User: The target is a DUF982 domain-containing protein from Rhizobium.

Target sequence: MIIAVPSVVGSEDGSSVSGWLIVLVKRKQSVYTVTSAKDAVDLLFSDWPAHDGTPFIEAMEACEGVGKGTVTNEEAQFAFLAAAMDANVPFEFL

Starting antibody Fv, numbered sequentially along each chain: VH: QVQLQESGPGLVKPSETLSLTCTVSGSSIDWDFWHWVRQPPGKGLEGLGVILLSGKAKYNSALMSRVTISKDNSKSQVSLKMSSLTAADTAVYYCARGESRGIMDVWGQGTTVTVSS VL: DIQMTQSPSSLSASLGDRVTISCSASQGISIYLNWYQQKPDGTVKLLIYYASRLQSGVPSRFSGSGSGTDYTLTISSLQPEDIATYYCQQGYNYPFTFGGGTKLEIK

A model of the two together, with the target as the first chain:
């Protein structure tokens, strides 16, 4: 039921950079606004239905790789959305 | 070469609040997980909590009412506060850099905290 | 919370011996099992992550294996600098719990 507050996450520091499209992700009764790879990692860590399987692990690693400069935002979002599809987690682009 | 250095008081009285700081050199801290882990004398390692990329934290459920972990990206510092200390909180306290799946690949040297009257 | 059980709790072995330490989880943890070495001075190092992947800079005499609930750390030929306490730790679900440790001594 908690509505994500977009002004708190990703909207102020530029972490929503080119290559990452803002995506709304529905988890149970909550909607998360995922504006960056950081938002994605926190959601995967905190509120994901499955914690194993290749898509989940690849998403965690890809999104962490953005900060290390080894993965682009576009590649990381692709891996994150693949994990959402694998886990039957609904999403839509904003 | 990333280095982690814990600092804080070595002796603290019961009922007081412990404050520890982990200073990170050789890297910024905003794209890693940061853990606090402790080890009471003669016992094993116990995770206290982890701070996530966003700055939110998760805590060991046994301690969550007494523990606060925060970070300051501009100072490259991670902090631990623990309230209502007892003798059972006497331990070596470590900070550690985390990767995905709980991997703690760089550790500080640890700082000894003794809780005694 | 996932409980991690290590055995033995302590072990004495001769230089050159093959040493095996076991770690068992209270539920399946896939391969998300890490091993750490704590030297007598308190220094802690990551040895192995994801059950079997050797951390950079760790000697090849260390190896790990296992899946599901049962995991093993092996030292193929014990060296003097391997005197330490070894901990397993699961990375499957938070809290990322540790085993009780295995103290390794040289005879």
């Amino acid at each position: 039921m908690i509505i994500a507050v977009p002004s708190v996450v990703g909207s102020e520091d530029g972490s929503s950079v080119s290559g990452w499209l803002i995506v709304l992700v529905k988890r149970k009764q909550s909607v998360y606004t995922v504006t960056s790879a950081k938002d994605a990692v926190d959601l995967l860590f905190s509120d994901w239905p499955a914690h194993d399987g290749t898509p989940f692990i690849e998403a965690m690693e890809a999104c962490e790789g953005v900060g290390k400069g080894t993965v682009t935002n576009e590649e990381a979002q692709f891996a994150f959305l693949a994990a959402a599809m694998d886990a039957n987690v609904p999403f839509e682009f904003l | 070469q990333v280095q982690l250095q814990e600092s804080g008081p070595g002796l603290v009285k019961p009922s007081e609040t412990l404050s520890l700081t982990c200073t990170v050199s050789g890297s910024s801290i905003d794209w890693d997980f940061w853990h606090w882990v402790r080890q009471p004398p003669g016992k094993g390692l116990e995770g206290l909590g982890v701070i996530l990329l966003s700055g939110k934290a998760k805590y060991n459920s046994a301690l969550m009412s007494r523990v606060t972990i925060s970070k300051d990206n501009s100072k490259s510092q991670v902090s631990l506060k623990m309230s209502s200390l007892t003798a059972a909180d006497t331990a070596v306290y470590y900070c550690a850099r985390g990767e995905s799946r709980g991997i703690m690949d760089v550790w500080g040297q640890g700082t000894t905290v003794t809780v005694s009257s | 919370d996932i409980q991690m059980t290590q055995s033995p709790s302590s072990l004495s072995a001769s230089l050159g011996d093959r040493v095996t330490i076991s770690c068992s989880a209270s539920q399946g943890i896939s391969i998300y099992l890490n091993w750490y070495q704590q030297k007598p001075d308190g220094t802690v190092k990551l040895l192995i992550y994801y059950a079997s992947r050797l951390q950079s800079g760790v000697p090849s005499r260390f190896s790990g294996s296992g899946s599901g609930t049962d995991y093993t750390l092996t030292i193929s030929s014990l060296q003097p600098e391997d005197i330490a306490t070894y901990y397993c730790q699961q990375g499957y679900n938070y809290p990322f719990t540790f085993g009780g440790g295995t103290k390794l001594e040289i005879k």

Reply: The structures and binding effects here are model predictions, so experiments might show something different.

User: What happens with H:Lys58Met and H:Ile103Val together in the heavy chain?

Reply: The pair is predicted to boost binding, so this mutant becomes the best design so far. In CDR-H2, H:Lys58 lies against the target's Phe45, and methionine keeps that contact while also reaching Ser46. An uncharged, flexible chain plausibly suits the aromatic surface. Position H:103 in CDR-H3 makes no lasting target contact with either residue. Some contacts elsewhere disappear, including a salt bridge from H:Glu99 to the target's Lys68. Neither mutation can take the credit alone.

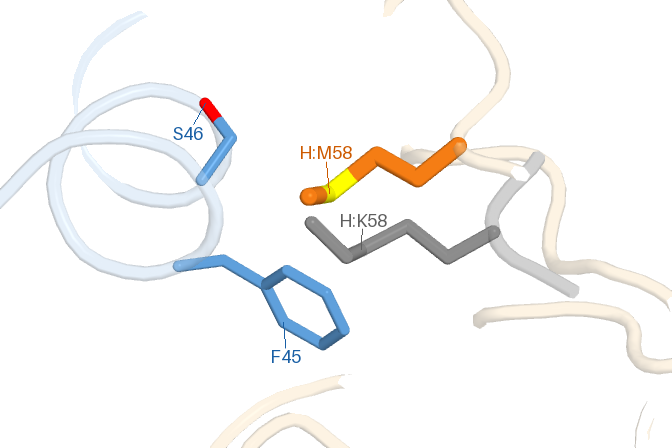
H:Lys58Met beside target Phe45 and Ser46, with the old side chain gray, the new one orange and target residues blue. The close-ups each come from a single predicted structure, whose polar contacts are dashed; the description keeps to bonds found in a majority of the models.

User: With those carried forward, what about H:Trp31Phe in CDR-H1?

Reply: Predicted affinity is much lower. H:Trp31 rests against the target's Lys38, Val66 and Gly67, all helical residues. Phenylalanine retains Lys38 and Gly67 but loses Val66, suggesting that its smaller ring cannot span the patch. New hydrogen bonds elsewhere do not compensate, and tryptophan stays.

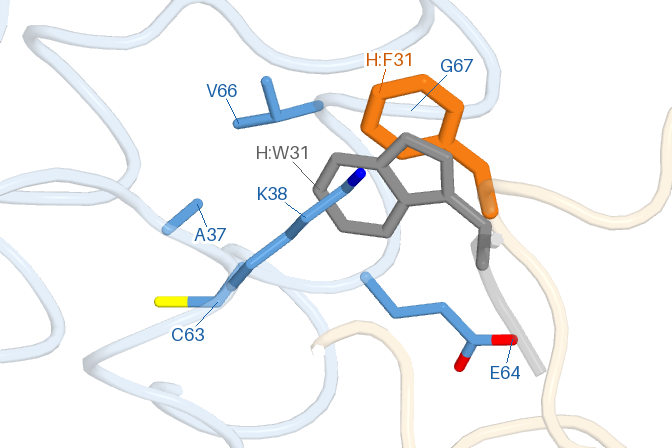
H:Trp31Phe with target Lys38, Val66, Gly67 and their neighbors.

User: How does L:Tyr32Glu fare in the light chain?

Reply: It ranks worse than the best design so far. This CDR-L1 tyrosine only grazes the target's His51 and Ile57, and glutamate keeps just the faint His51 contact. H:Ser100 also loses a hydrogen bond to Glu64. Added negative charge may be unwelcome near the target's Asp52, though such light contacts leave the cause uncertain.

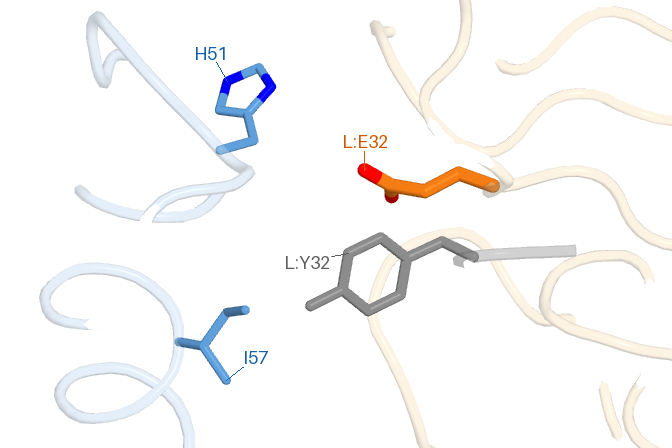
L:Tyr32Glu near target His51 and Ile57.

User: And H:Leu52His combined with L:Tyr94Phe?

Reply: The calculation strongly disfavors this mutant. Beforehand, H:Leu52 in CDR-H2 sits against the target's Asp42 and Phe45, and L:Tyr94 in CDR-L3 also meets Phe45. The mutant cannot be placed reliably on the target, so its contacts are unknown. A polar histidine might disturb the hydrophobic cover over Phe45, but the lost tyrosine hydroxyl could matter too.

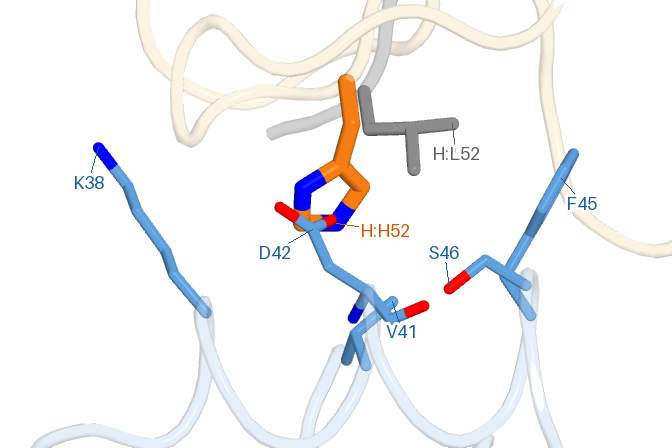
H:Leu52His laid onto the earlier design's pose, with target Lys38, Val41, Asp42, Phe45 and Ser46.

User: What does H:Trp31Lys do?

Reply: It is predicted to diminish binding sharply. Of tryptophan's partners on the target, lysine keeps only Gly67, giving up Lys38 and Val66. A slender chain probably cannot replace the broad ring, and its positive charge may sit poorly near Lys38. H:Asp32 gains a salt bridge to the target's Lys68, but that does not rescue the mutant.

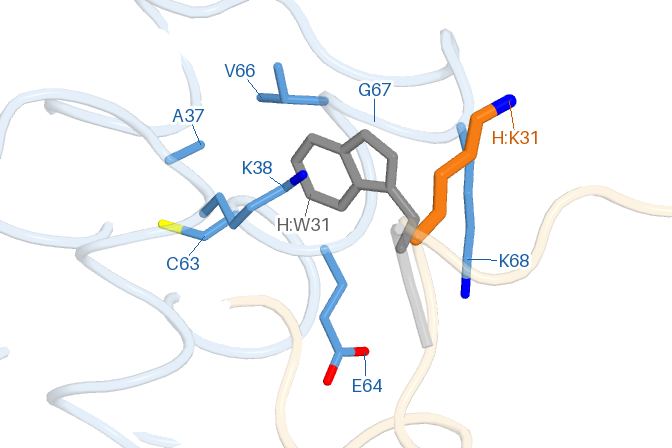
H:Trp31Lys with target Lys38, Val66, Gly67, Lys68 and nearby residues.

User: How about H:Ser54Phe in CDR-H2?

Reply: Predicted affinity is lower. H:Ser54 hydrogen-bonds to the target's Asp42 through both backbone and side chain. Phenylalanine preserves the backbone bond and adds contact with Lys38 and Asp39, but has no hydroxyl to offer Asp42. On this charged stretch of helix, the extra surface appears not to repay the lost bond. Serine is retained.

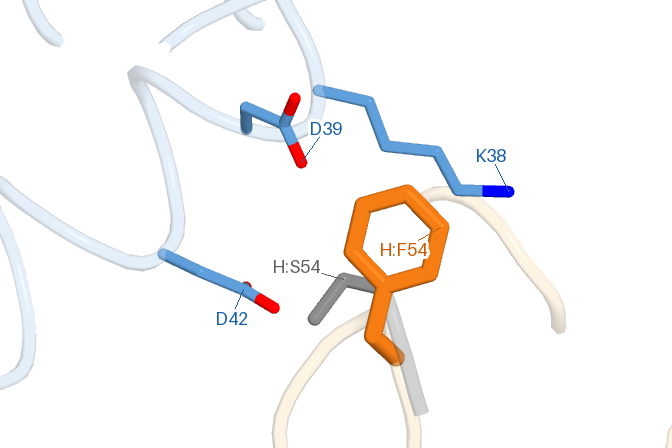
H:Ser54Phe beside target Lys38, Asp39 and Asp42.

User: What comes of pairing H:Ser100Thr with L:Asn93Pro?

Reply: The mutant ranks about the same, and the best design so far stands. In CDR-H3, H:Ser100 touches the target's Met60 and hydrogen-bonds to Glu64, whereas threonine touches both without that bond. In CDR-L3, proline gives up asparagine's hydrogen bond to the target's His51 and only brushes Asp47. Elsewhere, H:Arg101 gains a salt bridge to Glu61, while H:Leu53 and H:Ser54 lose their backbone bonds to Asp42. Gains and losses may cancel, but the separate effects are unknown.

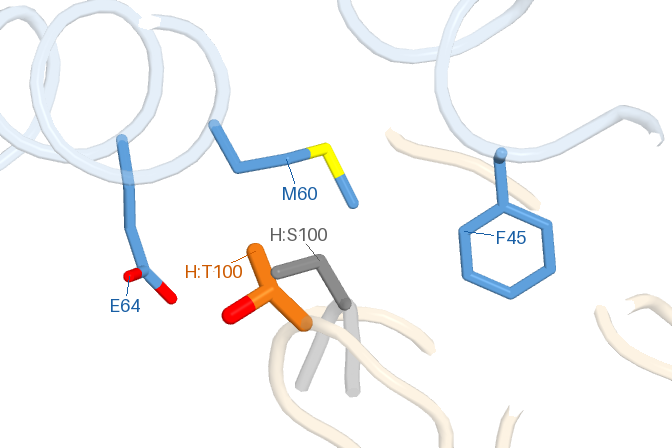
H:Ser100Thr with target Phe45, Met60 and Glu64.

User: And L:Asn93Ser by itself?

Reply: This mutation is favored by the calculation and joins the best design so far. Serine rests against the target's His51 instead of hydrogen-bonding to it. L:Tyr92 loses its backbone bond to His51, while L:Ser30 gains a hydrogen bond to Asp52. The smaller side chain may let the light chain settle more comfortably against this target loop, though the contacts do not fully explain the gain.

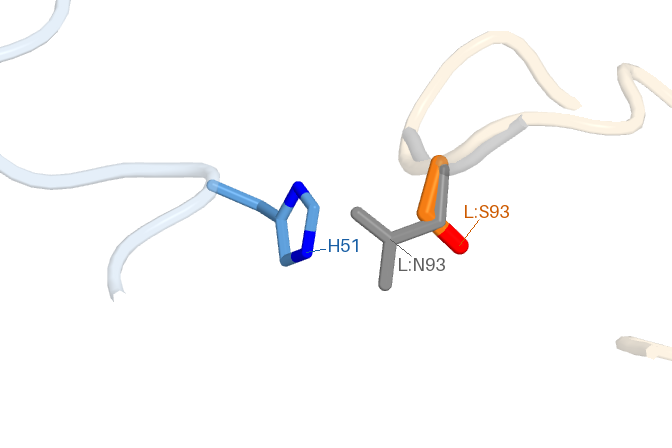
L:Asn93Ser next to target His51.

User: Building on that, what is the effect of H:Met58Gln?

Reply: It is predicted to diminish binding, so methionine remains. Glutamine still meets the target's Phe45 but no longer reaches Ser46. The L:Ser30 bond to Asp52 and the L:Ser93 contact with His51 also vanish. Glutamine is similar to methionine in length but more polar, which suggests that this spot prefers a hydrophobic side chain.

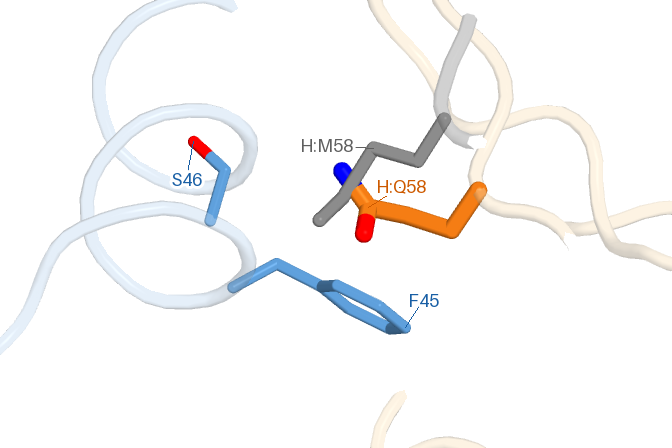
H:Met58Gln beside target Phe45 and Ser46.

User: Where does L:Tyr92Ser in CDR-L3 land?

Reply: It ranks worse. Tyrosine leans on the target's His51, while serine makes no consistent contact. Here too, L:Ser93 loses His51 and L:Ser30 loses its bond to Asp52. The large ring probably helps hold this part of the light chain against the target loop.

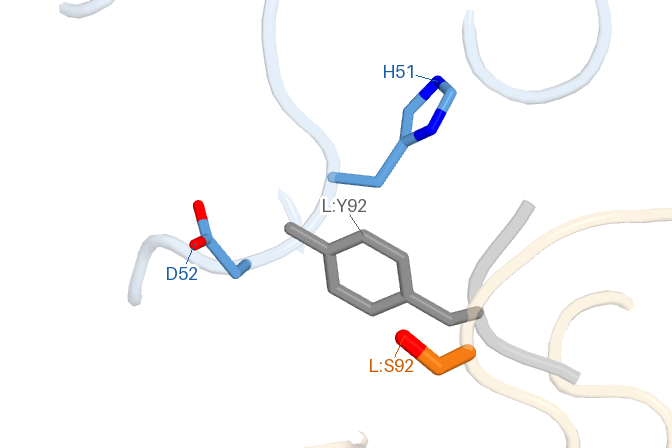
L:Tyr92Ser with target His51 and Asp52.

User: What about H:Trp31Val?

Reply: Predicted affinity is far lower. Valine touches the target's Gly67 and Lys68, but loses tryptophan's contacts with Lys38 and Val66. The salt bridge from H:Asp32 to Lys68 appears again, and the L:Ser30 bond to Asp52 is lost. Hydrophobic character alone seems insufficient without the reach of a large ring.

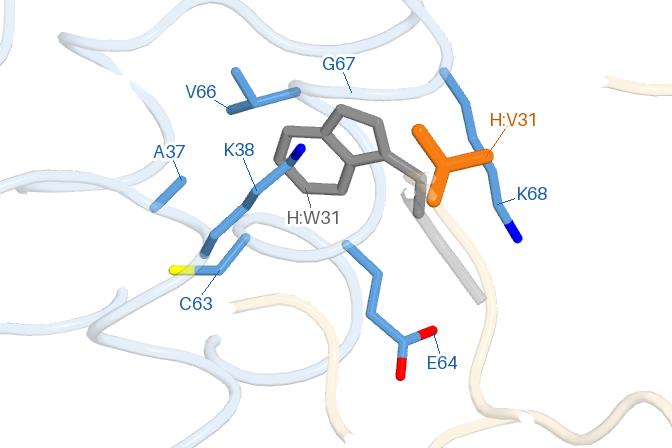
H:Trp31Val with target Lys38, Val66, Gly67, Lys68 and surrounding residues.

User: And H:Trp31Tyr together with L:Ser93Asn?

Reply: This combination is heavily disfavored by the calculation. Tyrosine keeps the target's Lys38 and Gly67 but misses Val66, like every other replacement for H:Trp31. Neighboring H:Asp30 loses its salt bridge and backbone bond to Lys38. Asparagine at L:93 restores the hydrogen bond to His51, yet undoes a mutation that was favored alone. Both changes probably contribute, and neither is kept.

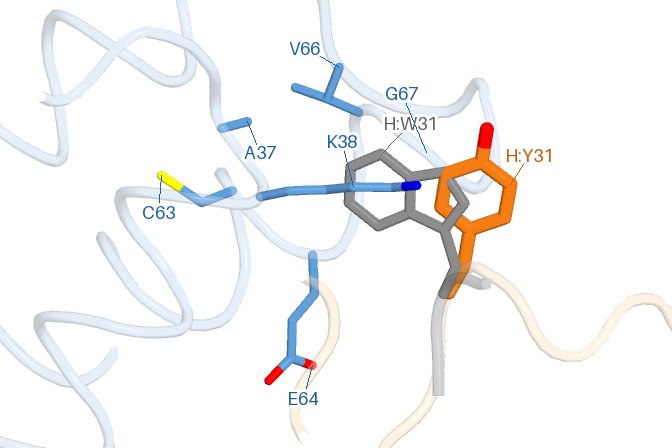
H:Trp31Tyr with target Lys38, Val66, Gly67 and adjacent residues.

User: How does H:Ser54Thr compare?

Reply: It is predicted to boost binding and enters the best design so far. Threonine preserves serine's backbone and side-chain hydrogen bonds to the target's Asp42, and it also nestles against Lys38, Asp39 and Asp42. Phenylalanine reached Lys38 and Asp39 too, but sacrificed the hydroxyl. The likely advantage is that threonine's methyl group adds surface while the polar bond survives.

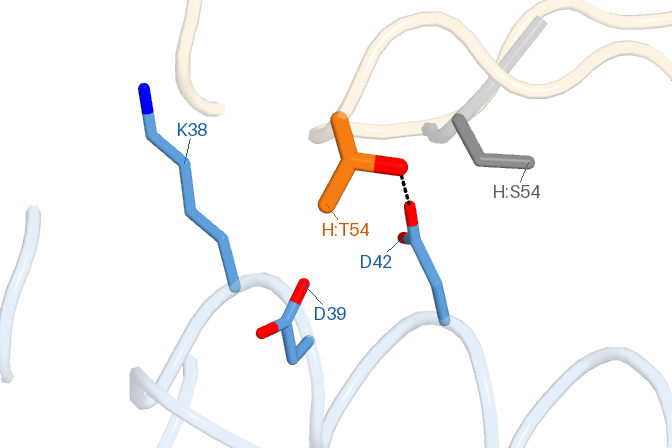
H:Ser54Thr beside target Lys38, Asp39 and Asp42.

User: From there, what do H:Leu52Ile and H:Ser100Asp do together?

Reply: The mutant ranks far worse. Isoleucine keeps leucine's contacts with the target's Asp42 and Phe45. Aspartate still touches Met60, but replaces serine's hydrogen bonds to Glu64 with a negative charge close to that glutamate. H:Leu53 and H:Thr54 also lose their backbone bonds to Asp42, and L:Tyr92 loses His51. Repulsion is a plausible cause, but isoleucine's branching could also shift CDR-H2, so the effects cannot be separated.

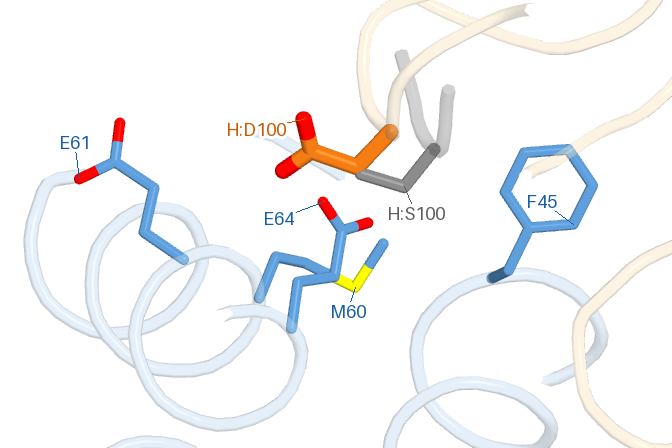
H:Ser100Asp with target Phe45, Met60, Glu61 and Glu64.

User: What is the outcome for H:Phe33Trp in CDR-H1?

Reply: Predicted affinity is lower. Phenylalanine sits against the target's Val41 and Phe45, and tryptophan keeps both while extending to Glu64. The contacts do not explain the decline, although the larger ring might crowd the site.

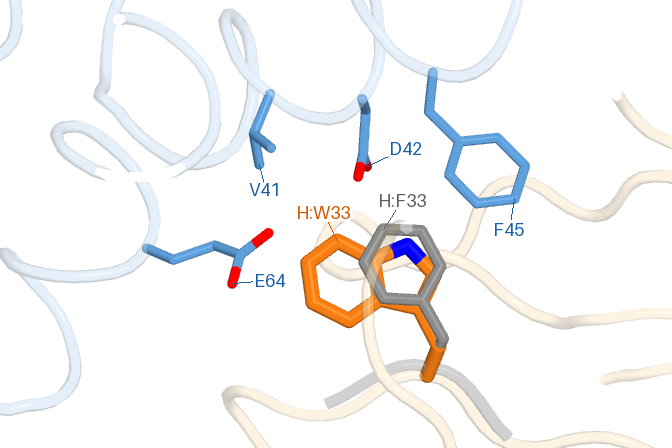
H:Phe33Trp with target Val41, Asp42, Phe45 and Glu64.

User: Which design comes out best overall?

Reply: It is the one carrying H:Ser54Thr, H:Lys58Met, H:Ile103Val and L:Asn93Ser. Its predicted affinity is much higher than that of the starting antibody, and its interface is modelled with confidence.

Final sequences: VH: QVQLQESGPGLVKPSETLSLTCTVSGSSIDWDFWHWVRQPPGKGLEGLGVILLTGKAMYNSALMSRVTISKDNSKSQVSLKMSSLTAADTAVYYCARGESRGVMDVWGQGTTVTVSS VL: DIQMTQSPSSLSASLGDRVTISCSASQGISIYLNWYQQKPDGTVKLLIYYASRLQSGVPSRFSGSGSGTDYTLTISSLQPEDIATYYCQQGYSYPFTFGGGTKLEIK

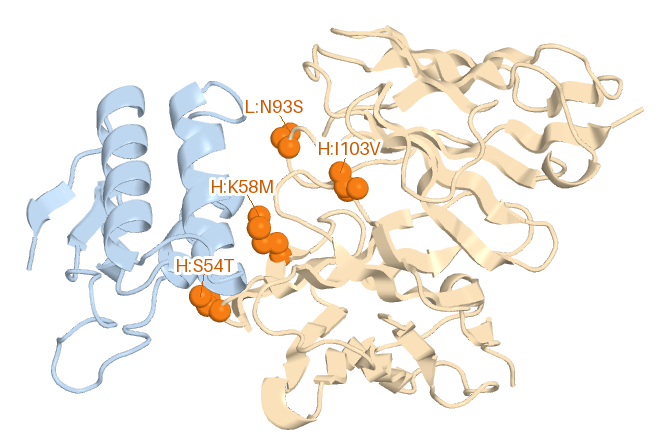
The whole final complex, with the target pale blue, the binder pale orange and side chains that differ from the start as orange spheres.

User: What does this target want from a binder?

Reply: The predictions favor hydrophobic and aromatic cover over the target's helical Phe45, supplied by H:Phe33, H:Val50, H:Leu52, H:Met58, L:Tyr94 and L:Phe96. They most clearly favor tryptophan at H:31, spanning Lys38, Val66 and Gly67, with H:Asp30 alongside forming a salt bridge to Lys38.

At the target's acidic residues, the predictions favor small hydroxyl side chains. H:Thr54 bonds to Asp42, supported by the backbone of H:Leu53, and H:Ser100 bonds to Glu64, although its role is never tested alone. At the target's His51 loop, they favor a large ring at L:92 beside a small serine at L:93.

The calculations argue against shrinking H:Trp31 or L:Tyr92, putting a bulky ring at H:54 or a larger one at H:33, and placing glutamine at H:58 or glutamate at L:32. Negative charge facing Glu64 and changes to H:Leu52 also look risky, though that evidence comes only from paired mutations.